The site on this bacterial PBS lyase posed a mixed chemical problem: exposed phenylalanine, methionine, valine and tryptophan side chains lay among glutamates and an aspartate. A binder had to cover nonpolar surface while accommodating the negative charges around it.

Target sequence: MLEKEQAELVAVIADFLEMGHVENIMAMFKQDPALYALSGELLRDERFMVRMGMAVLFEEMMAIRPQEVPLAIPALLPLLAEETPWWRGEAVNLLGIIDTPEALAHLKPLADDPEPQIREMVADILAVS

Starting minibinder, 79 residues: SEEERRERKARNLARRLPFLLHEIGDPGFVREAAREILAAGKPFLDALGVDQEEVLDLVDEYDARYRREEREADEEDDQ

Modelled complex:
């Protein structure tokens, strides 16, 4: 029951992000920062547009509620261990947007990632931070 | 700087597209497939402040790196 309700909420959020309705999702996350825990599930959506919407959401929320966005960090960490580079890259991107010392500390081991382009992403993020 | 952050956003987006296209489909026309994805995501590009053609030029660059790395991996397997 609760898992079904969470899955339905994730699906609604993903649909809104795909359609570009980021402001609606921003309002939801402002009212309930616990929703950042869904970030990993949202970032795993097969639709690339949902993942682009997540990046926009994080950029916009960092501008208005920067202290709450790091609540997403625990949900992003499992993606850093994914076998395929694109999932690791999606999590690296969001952690770079968060850009706190905690987020960057989780990126440092990926400076030795087996995929060269992941190593380059991490190097770019760490050099600018 | 603001410009450095914008350039990072463009590069990070461009790096991820060849991975996606090579992992889930035929990589024949990566730039054109990426163009279709970016066109569908134009409101997001506008929100991030990144230019579609700049991202596509970078996609070509990263796709070339991806293909070179595949050749090098194949050569190592022959050892």
């Amino acid at each position: 029951m609760l898992e079904k309700e969470q899955a339905e909420l994730v699906a609604v959020i993903a649909d809104f992000l795909e359609m570009g309705h980021v402001e609606n999702i921003m309002a939801m996350f402002k009212q309930d920062p616990a929703l950042y825990a869904l970030s990993g599930e949202l970032l795993r959506d097969e639709r690339f547009m949902v993942r682009m919407g997540m990046a926009v959401l994080f950029e916009e929320m960092m501008a208005i509620r920067p202290q709450e966005v790091p609540l997403a960090i625990p949900a992003l960490l499992p993606l850093l261990a994914e076998e395929t580079p694109w999932w690791r890259g999606e999590a690296v991107n969001l952690l770079g947007i968060i850009d706190t010392p905690e987020a960057l500390a989780h990126l440092k081991p990926l400076a030795d990632d087996p995929e060269p382009q992941i190593r380059e992403m991490v190097a770019d993020i760490l050099a600018v931070s | 700087s603001e410009e450095e952050r914008r350039e990072r956003k463009a590069r990070n987006l461009a790096r991820r597209l060849p991975f996606l296209l090579h992992e889930i489909g035929d990589p024949g026309f990566v730039r054109e497939a990426a163009r279709e994805i970016l066109a569908a995501g134009k409101p997001f590009l506008d929100a991030l402040g990144v230019d579609q053609e700049e991202v596509l030029d970078l996609v070509d660059e990263y796709d070339a790196r991806y293909r070179r790395e595949e050749r090098e991996a194949d050569e190592e397997d022959d050892q």

All structures and binding effects here were predicted, and none were measured. The binder's first helix ran past target Phe48, Trp86, Met121 and several carboxylates, while its second covered the patch around target Met52 and Val56. Each candidate carried mutations in the parent sequence, meaning the best binder design up to that point.

## Candidate 1

The model suggested that Leu45Lys/Tyr66Arg left affinity far lower than before. Binder Leu45 had rested on target Met52, and binder Tyr66 had grazed target Gln117. The variant could not be placed reliably. A charge beside nonpolar surface may have been costly, but neither mutation was tested alone.

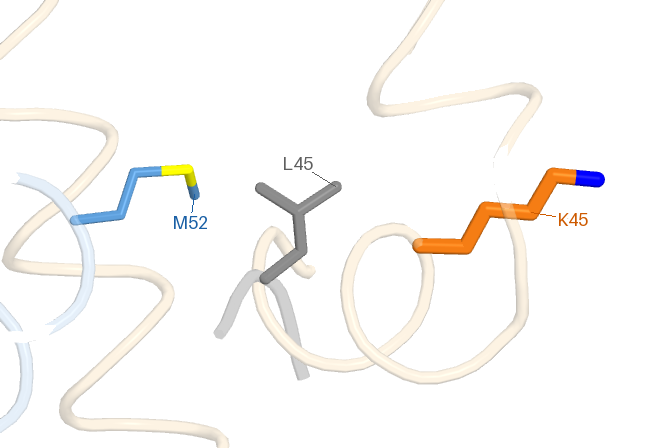
Leu45Lys is overlaid on the parent pose near target Met52, with the old side chain gray, the new one orange and target residues blue. Only one of the repeated predictions is pictured each time, with dashes for its possible hydrogen bonds; the text follows the consensus of the predictions, so the two can differ.

## Candidate 2

Against the parent sequence, Leu13Phe/Gly41Val was predicted to bind far more weakly. Binder Leu13 had nestled against target Phe48 and Met52, with binder Gly41 just reaching target Met49 and Met52. Both replacements added bulk, so crowding was plausible, though no dependable pose emerged to show it.

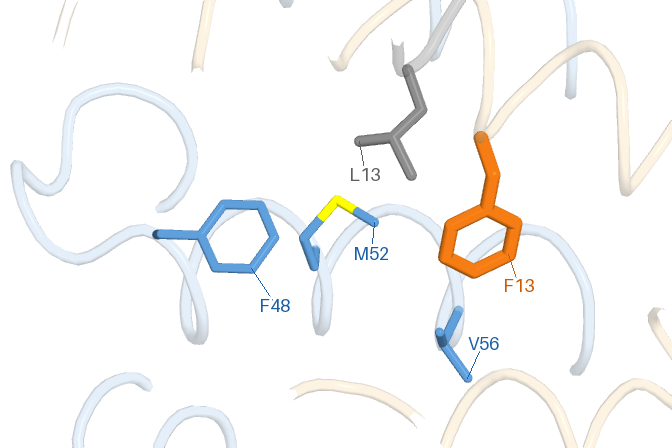
Leu13Phe is shown with target Phe48, Met52 and Val56.

## Candidate 3

Lys9Arg reinforced the modelled interaction and was carried forward. Like the lysine, the arginine lay against target Glu59 and formed a salt bridge with it, while binder Arg8 gained contact with target Asp124. Arginine's broad guanidinium group may have suited the carboxylate better.

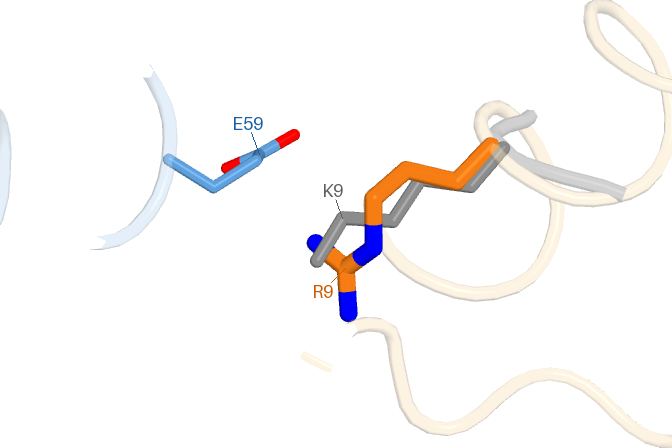
Lys9Arg is shown with target Glu59.

## Candidate 4

Bearing Leu48Ser, the binder was expected to bind much less strongly. This second-helix leucine had covered target Val56 and Glu59, whereas serine only brushed the valine. Binder Leu45 and Ala47 also lost their contacts, suggesting that a small polar residue could not keep this stretch seated.

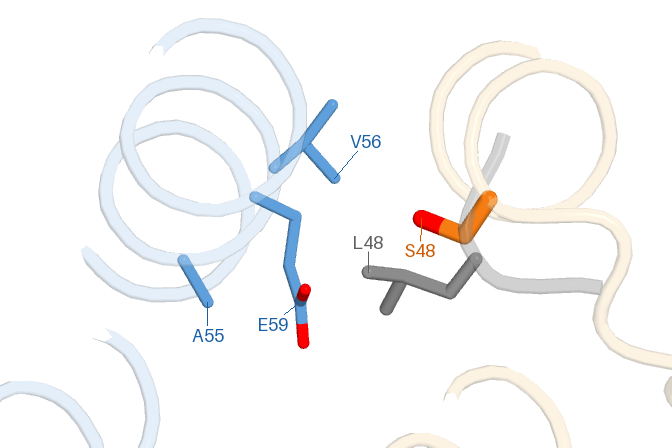
Leu48Ser is shown with target Ala55, Val56 and Glu59.

## Candidate 5

Once Arg11Asn was introduced, the computed interaction weakened. The arginine had formed a salt bridge with target Asp124, but the shorter, neutral asparagine made no lasting contact. Losing that charge pair was the likely cost.

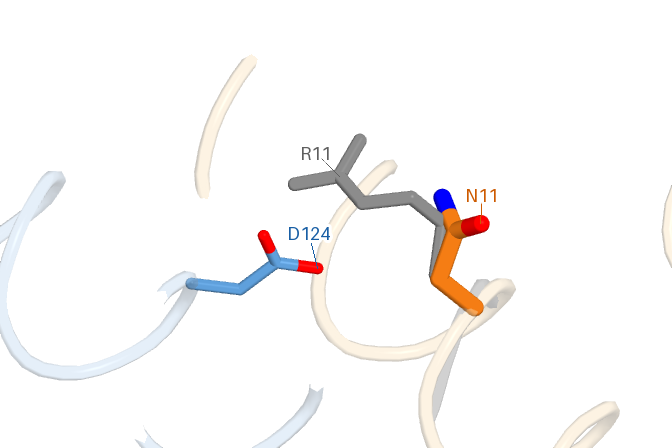
Arg11Asn is shown with target Asp124.

## Candidate 6

The model put affinity far lower with Asn12Arg. The asparagine had sat on target Met121, and arginine reached instead for target Glu59 and Ile97. It gained a salt bridge, but binder Arg8 and Arg11 lost their hold on the target's Asp124 and Ile125 region, apparently a poor exchange.

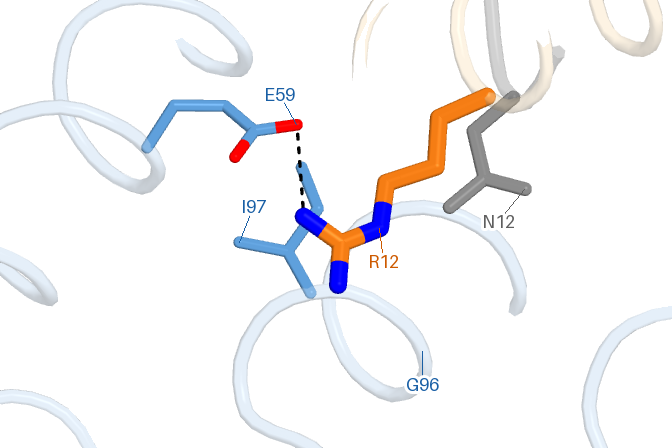
Asn12Arg is shown with target Glu59, Gly96 and Ile97, the old binder overlaid on the new pose.

## Candidate 7

Compared with the parent sequence, Asn12Asp/Phe19His was predicted to bind more weakly. Binder Asp12 stayed on target Met121 but brought negative charge near target Asp124. Histidine traded the phenylalanine's packing against target Pro85, Trp86, Glu115 and Gln117 for a hydrogen bond to that glutamine. Repulsion, lost packing or both could have been responsible.

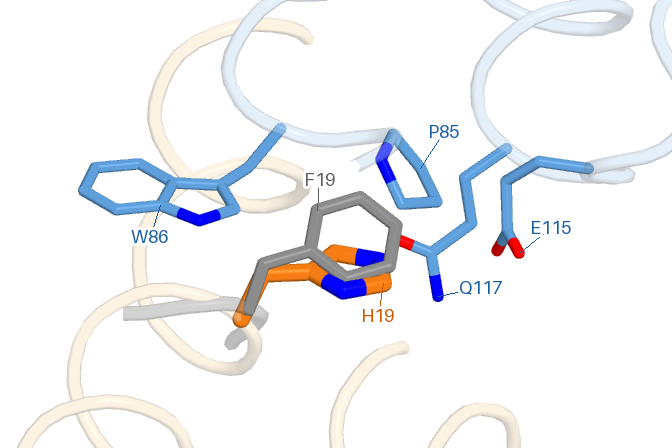
Phe19His is shown with target Pro85, Trp86, Glu115 and Gln117.

## Candidate 8

Arg15Leu/Gly41Tyr undermined the modelled interaction. Leucine kept the arginine's packing against target Gln117, Glu120 and Met121, but not its salt bridges to Glu120 and Asp124. Binder Tyr41 reached target Met49, while binder Leu45 left target Met52. The missing charge pairs were a plausible cause, though the tyrosine may have contributed.

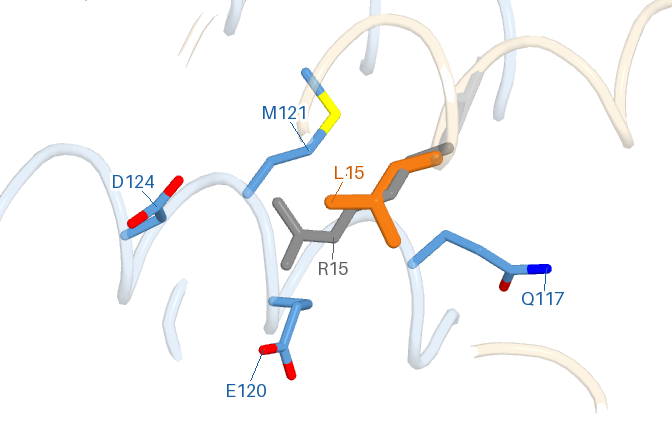
Arg15Leu is shown with target Gln117, Glu120, Met121 and Asp124.

## Candidate 9

With Arg15Phe, the binder was expected to hold the target much less strongly. The ring still lay against target Glu120 and Met121, but both salt bridges and the packing against target Gln117 were gone. Nonpolar bulk alone seemed unable to replace a positive charge on this acidic surface.

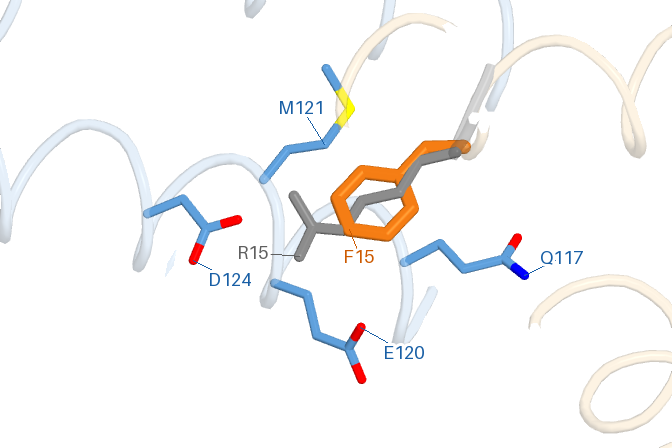
Arg15Phe is shown with target Gln117, Glu120, Met121 and Asp124.

## Candidate 10

After Leu17Phe/Phe19Met was introduced, the computed interaction persisted about unaltered, and the parent sequence was retained. Binder position 17 still touched target Phe48. Methionine preserved the contacts of binder Phe19 and added target Ile118, while binder Arg9 lost its salt bridge. Position 19 apparently did not require an aromatic ring.

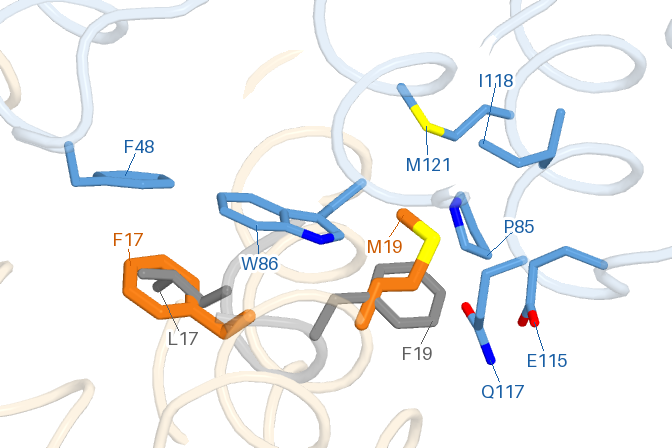
Leu17Phe/Phe19Met is shown with target residues including Phe48, Trp86 and Ile118.

## Candidate 11

The model suggested that Arg11Tyr/Leu48Arg left affinity far lower. The pair removed the binder's Arg11 salt bridge to target Asp124 and put a charge where leucine had met target Val56. Both positions had been sensitive before, but without a trustworthy pose or single mutants, the blame could not be divided.

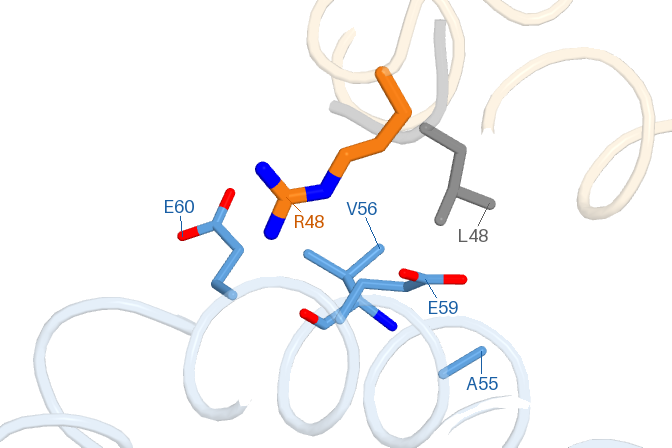
Leu48Arg is overlaid on the parent pose near target Ala55, Val56, Glu59 and Glu60.

## Candidate 12

Set against the parent sequence, Glu7Arg/Phe19Ile was predicted to bind more tightly, and both mutations were kept. Binder position 7 made no stable contact before or after. Isoleucine retained the phenylalanine's partners and binder Leu20 gained target Trp86, although binder Arg15 lost its bridge to target Glu120. A better nonpolar fit or longer-range attraction to the acidic target could have explained the gain.

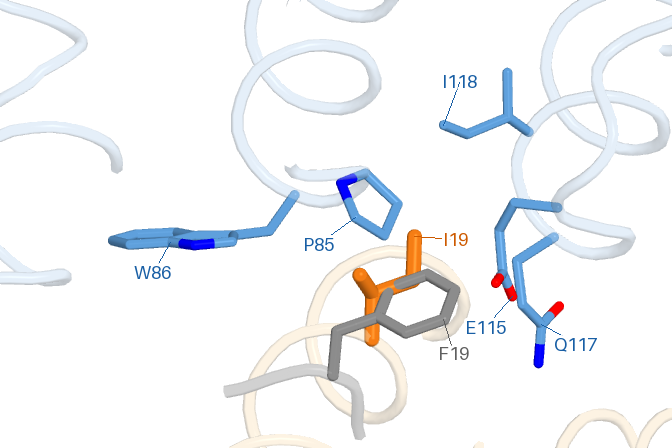
Phe19Ile is shown with target Pro85, Trp86, Glu115, Gln117 and Ile118.

## Candidate 13

Pro18Val reinforced the modelled interaction and joined the parent sequence. Proline had only skimmed target Gln117, whereas valine settled against it. That contact, and perhaps a more regular first helix without proline, seemed to outweigh the loss of binder Arg9's salt bridge.

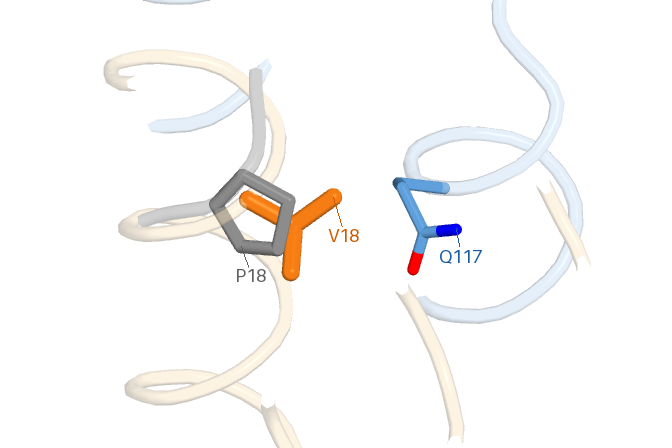
Pro18Val is shown with target Gln117.

## Candidate 14

Bearing Arg35Glu, the binder was expected to bind with essentially unchanged strength, and the mutation was not kept. Neither side chain at this second-helix position engaged the target steadily, which probably explained why reversing the charge mattered so little.

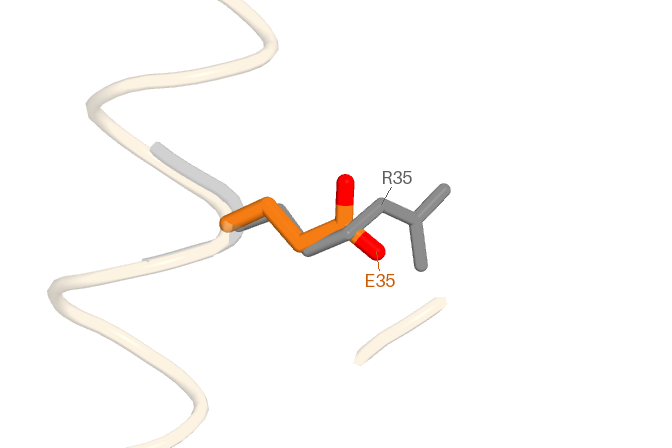
Arg35Glu is shown with no target residue near enough to draw.

## Candidate 15

Once Phe44Ser was introduced, the computed interaction stayed about the same, and the parent sequence stood. Phenylalanine had spanned target Gly20, Met49, Met52, Gly53 and Val56, of which serine kept only Met52. Binder Ala40 and Leu45 gained contacts with those methionines, but the contacts did not fully explain this tolerance.

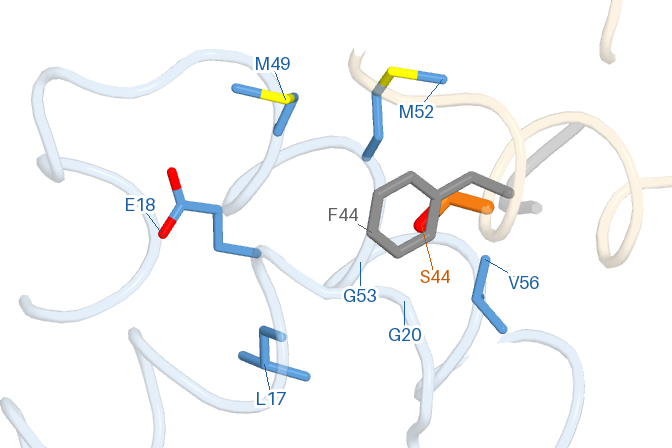
Phe44Ser is shown with target residues including Gly20, Met49, Met52, Gly53 and Val56.

## Candidate 16

The model suggested that Asn12Arg/Arg15Tyr left affinity about where it was, so neither mutation was adopted. Tyrosine touched target Glu120 and Met121 without the old bridge to Asp124. Unlike in candidate 6, binder Arg12 stayed on target Met121 and reached Ile125. It may have offset the charge lost at binder position 15, though the parent sequence had also changed since then.

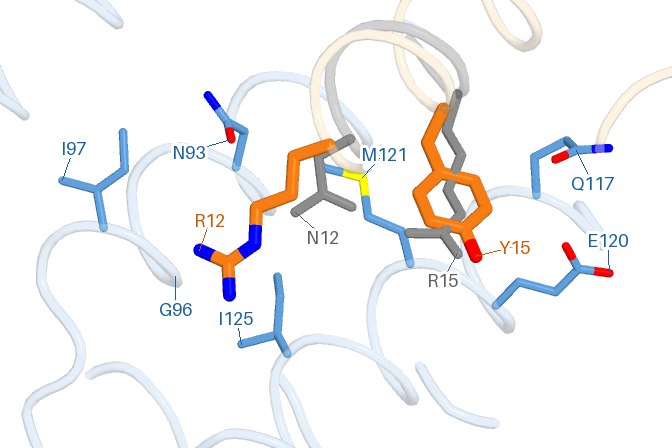
Asn12Arg/Arg15Tyr is shown with target residues including Glu120, Met121 and Ile125.

## Candidate 17

The Arg8Lys/Glu23Asp variant and the parent sequence were predicted to bind about equally, and the parent remained. Lysine lost target Ile125 but stayed against Asp124 and hydrogen-bonded to its backbone. Binder Asp23 touched target Trp86 as the glutamate had. Conserved charges and similar contacts probably explained the tie.

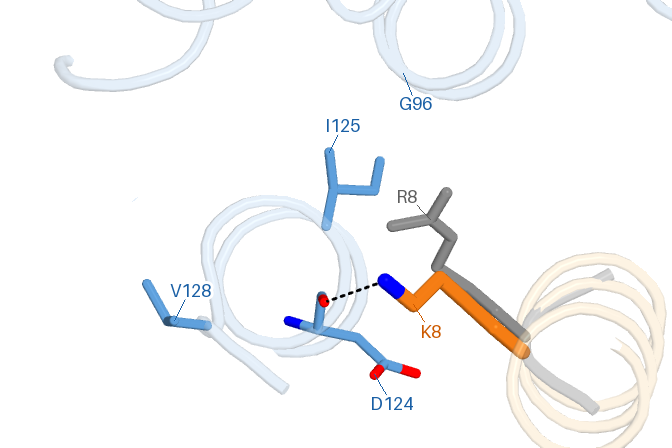
Arg8Lys is shown with target Gly96, Asp124, Ile125 and Val128.

## What the predictions favored

The best design was candidate 13, carrying Glu7Arg/Lys9Arg/Pro18Val/Phe19Ile. Its predicted binding ranked far above that of the start.

Final sequence: SEEERRRRRARNLARRLVILLHEIGDPGFVREAAREILAAGKPFLDALGVDQEEVLDLVDEYDARYRREEREADEEDDQ

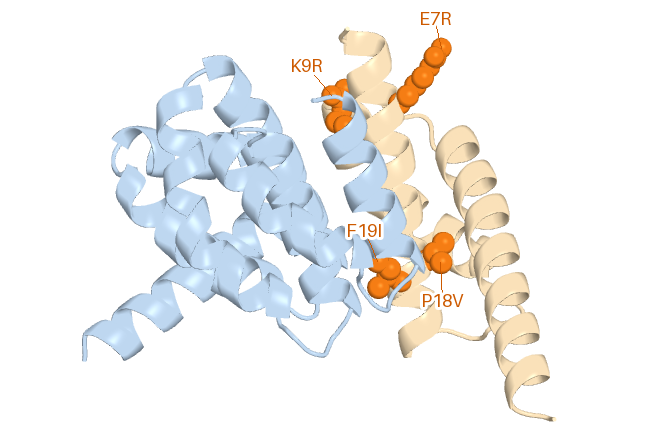
The final complex is shown with the target pale blue, the binder pale orange and side chains that differ from the start as orange spheres.

The predictions favored a first helix presenting arginines to the target's carboxylates: binder Arg9 beside target Glu59, and binder Arg11 and Arg15 paired with target Asp124. Binder Arg16 also bridged to target Glu90 but was never varied. They also favored nonpolar side chains at binder position 48 against target Val56, at position 18 against target Gln117 and, on evidence from paired mutations only, at positions 13 and 19, where leucine met target Phe48 and Met52 and isoleucine met target Pro85 and Trp86. Binder Phe44 was replaceable despite its broad contact.

The predictions argued against polar or charged residues at binder position 48, removing the charge at 11, and either removing the charge at 15 or placing arginine at 12 on its own. Less certainly, they disfavored aspartate at 12, histidine at 19, lysine at 45 and added bulk at 13 or 41.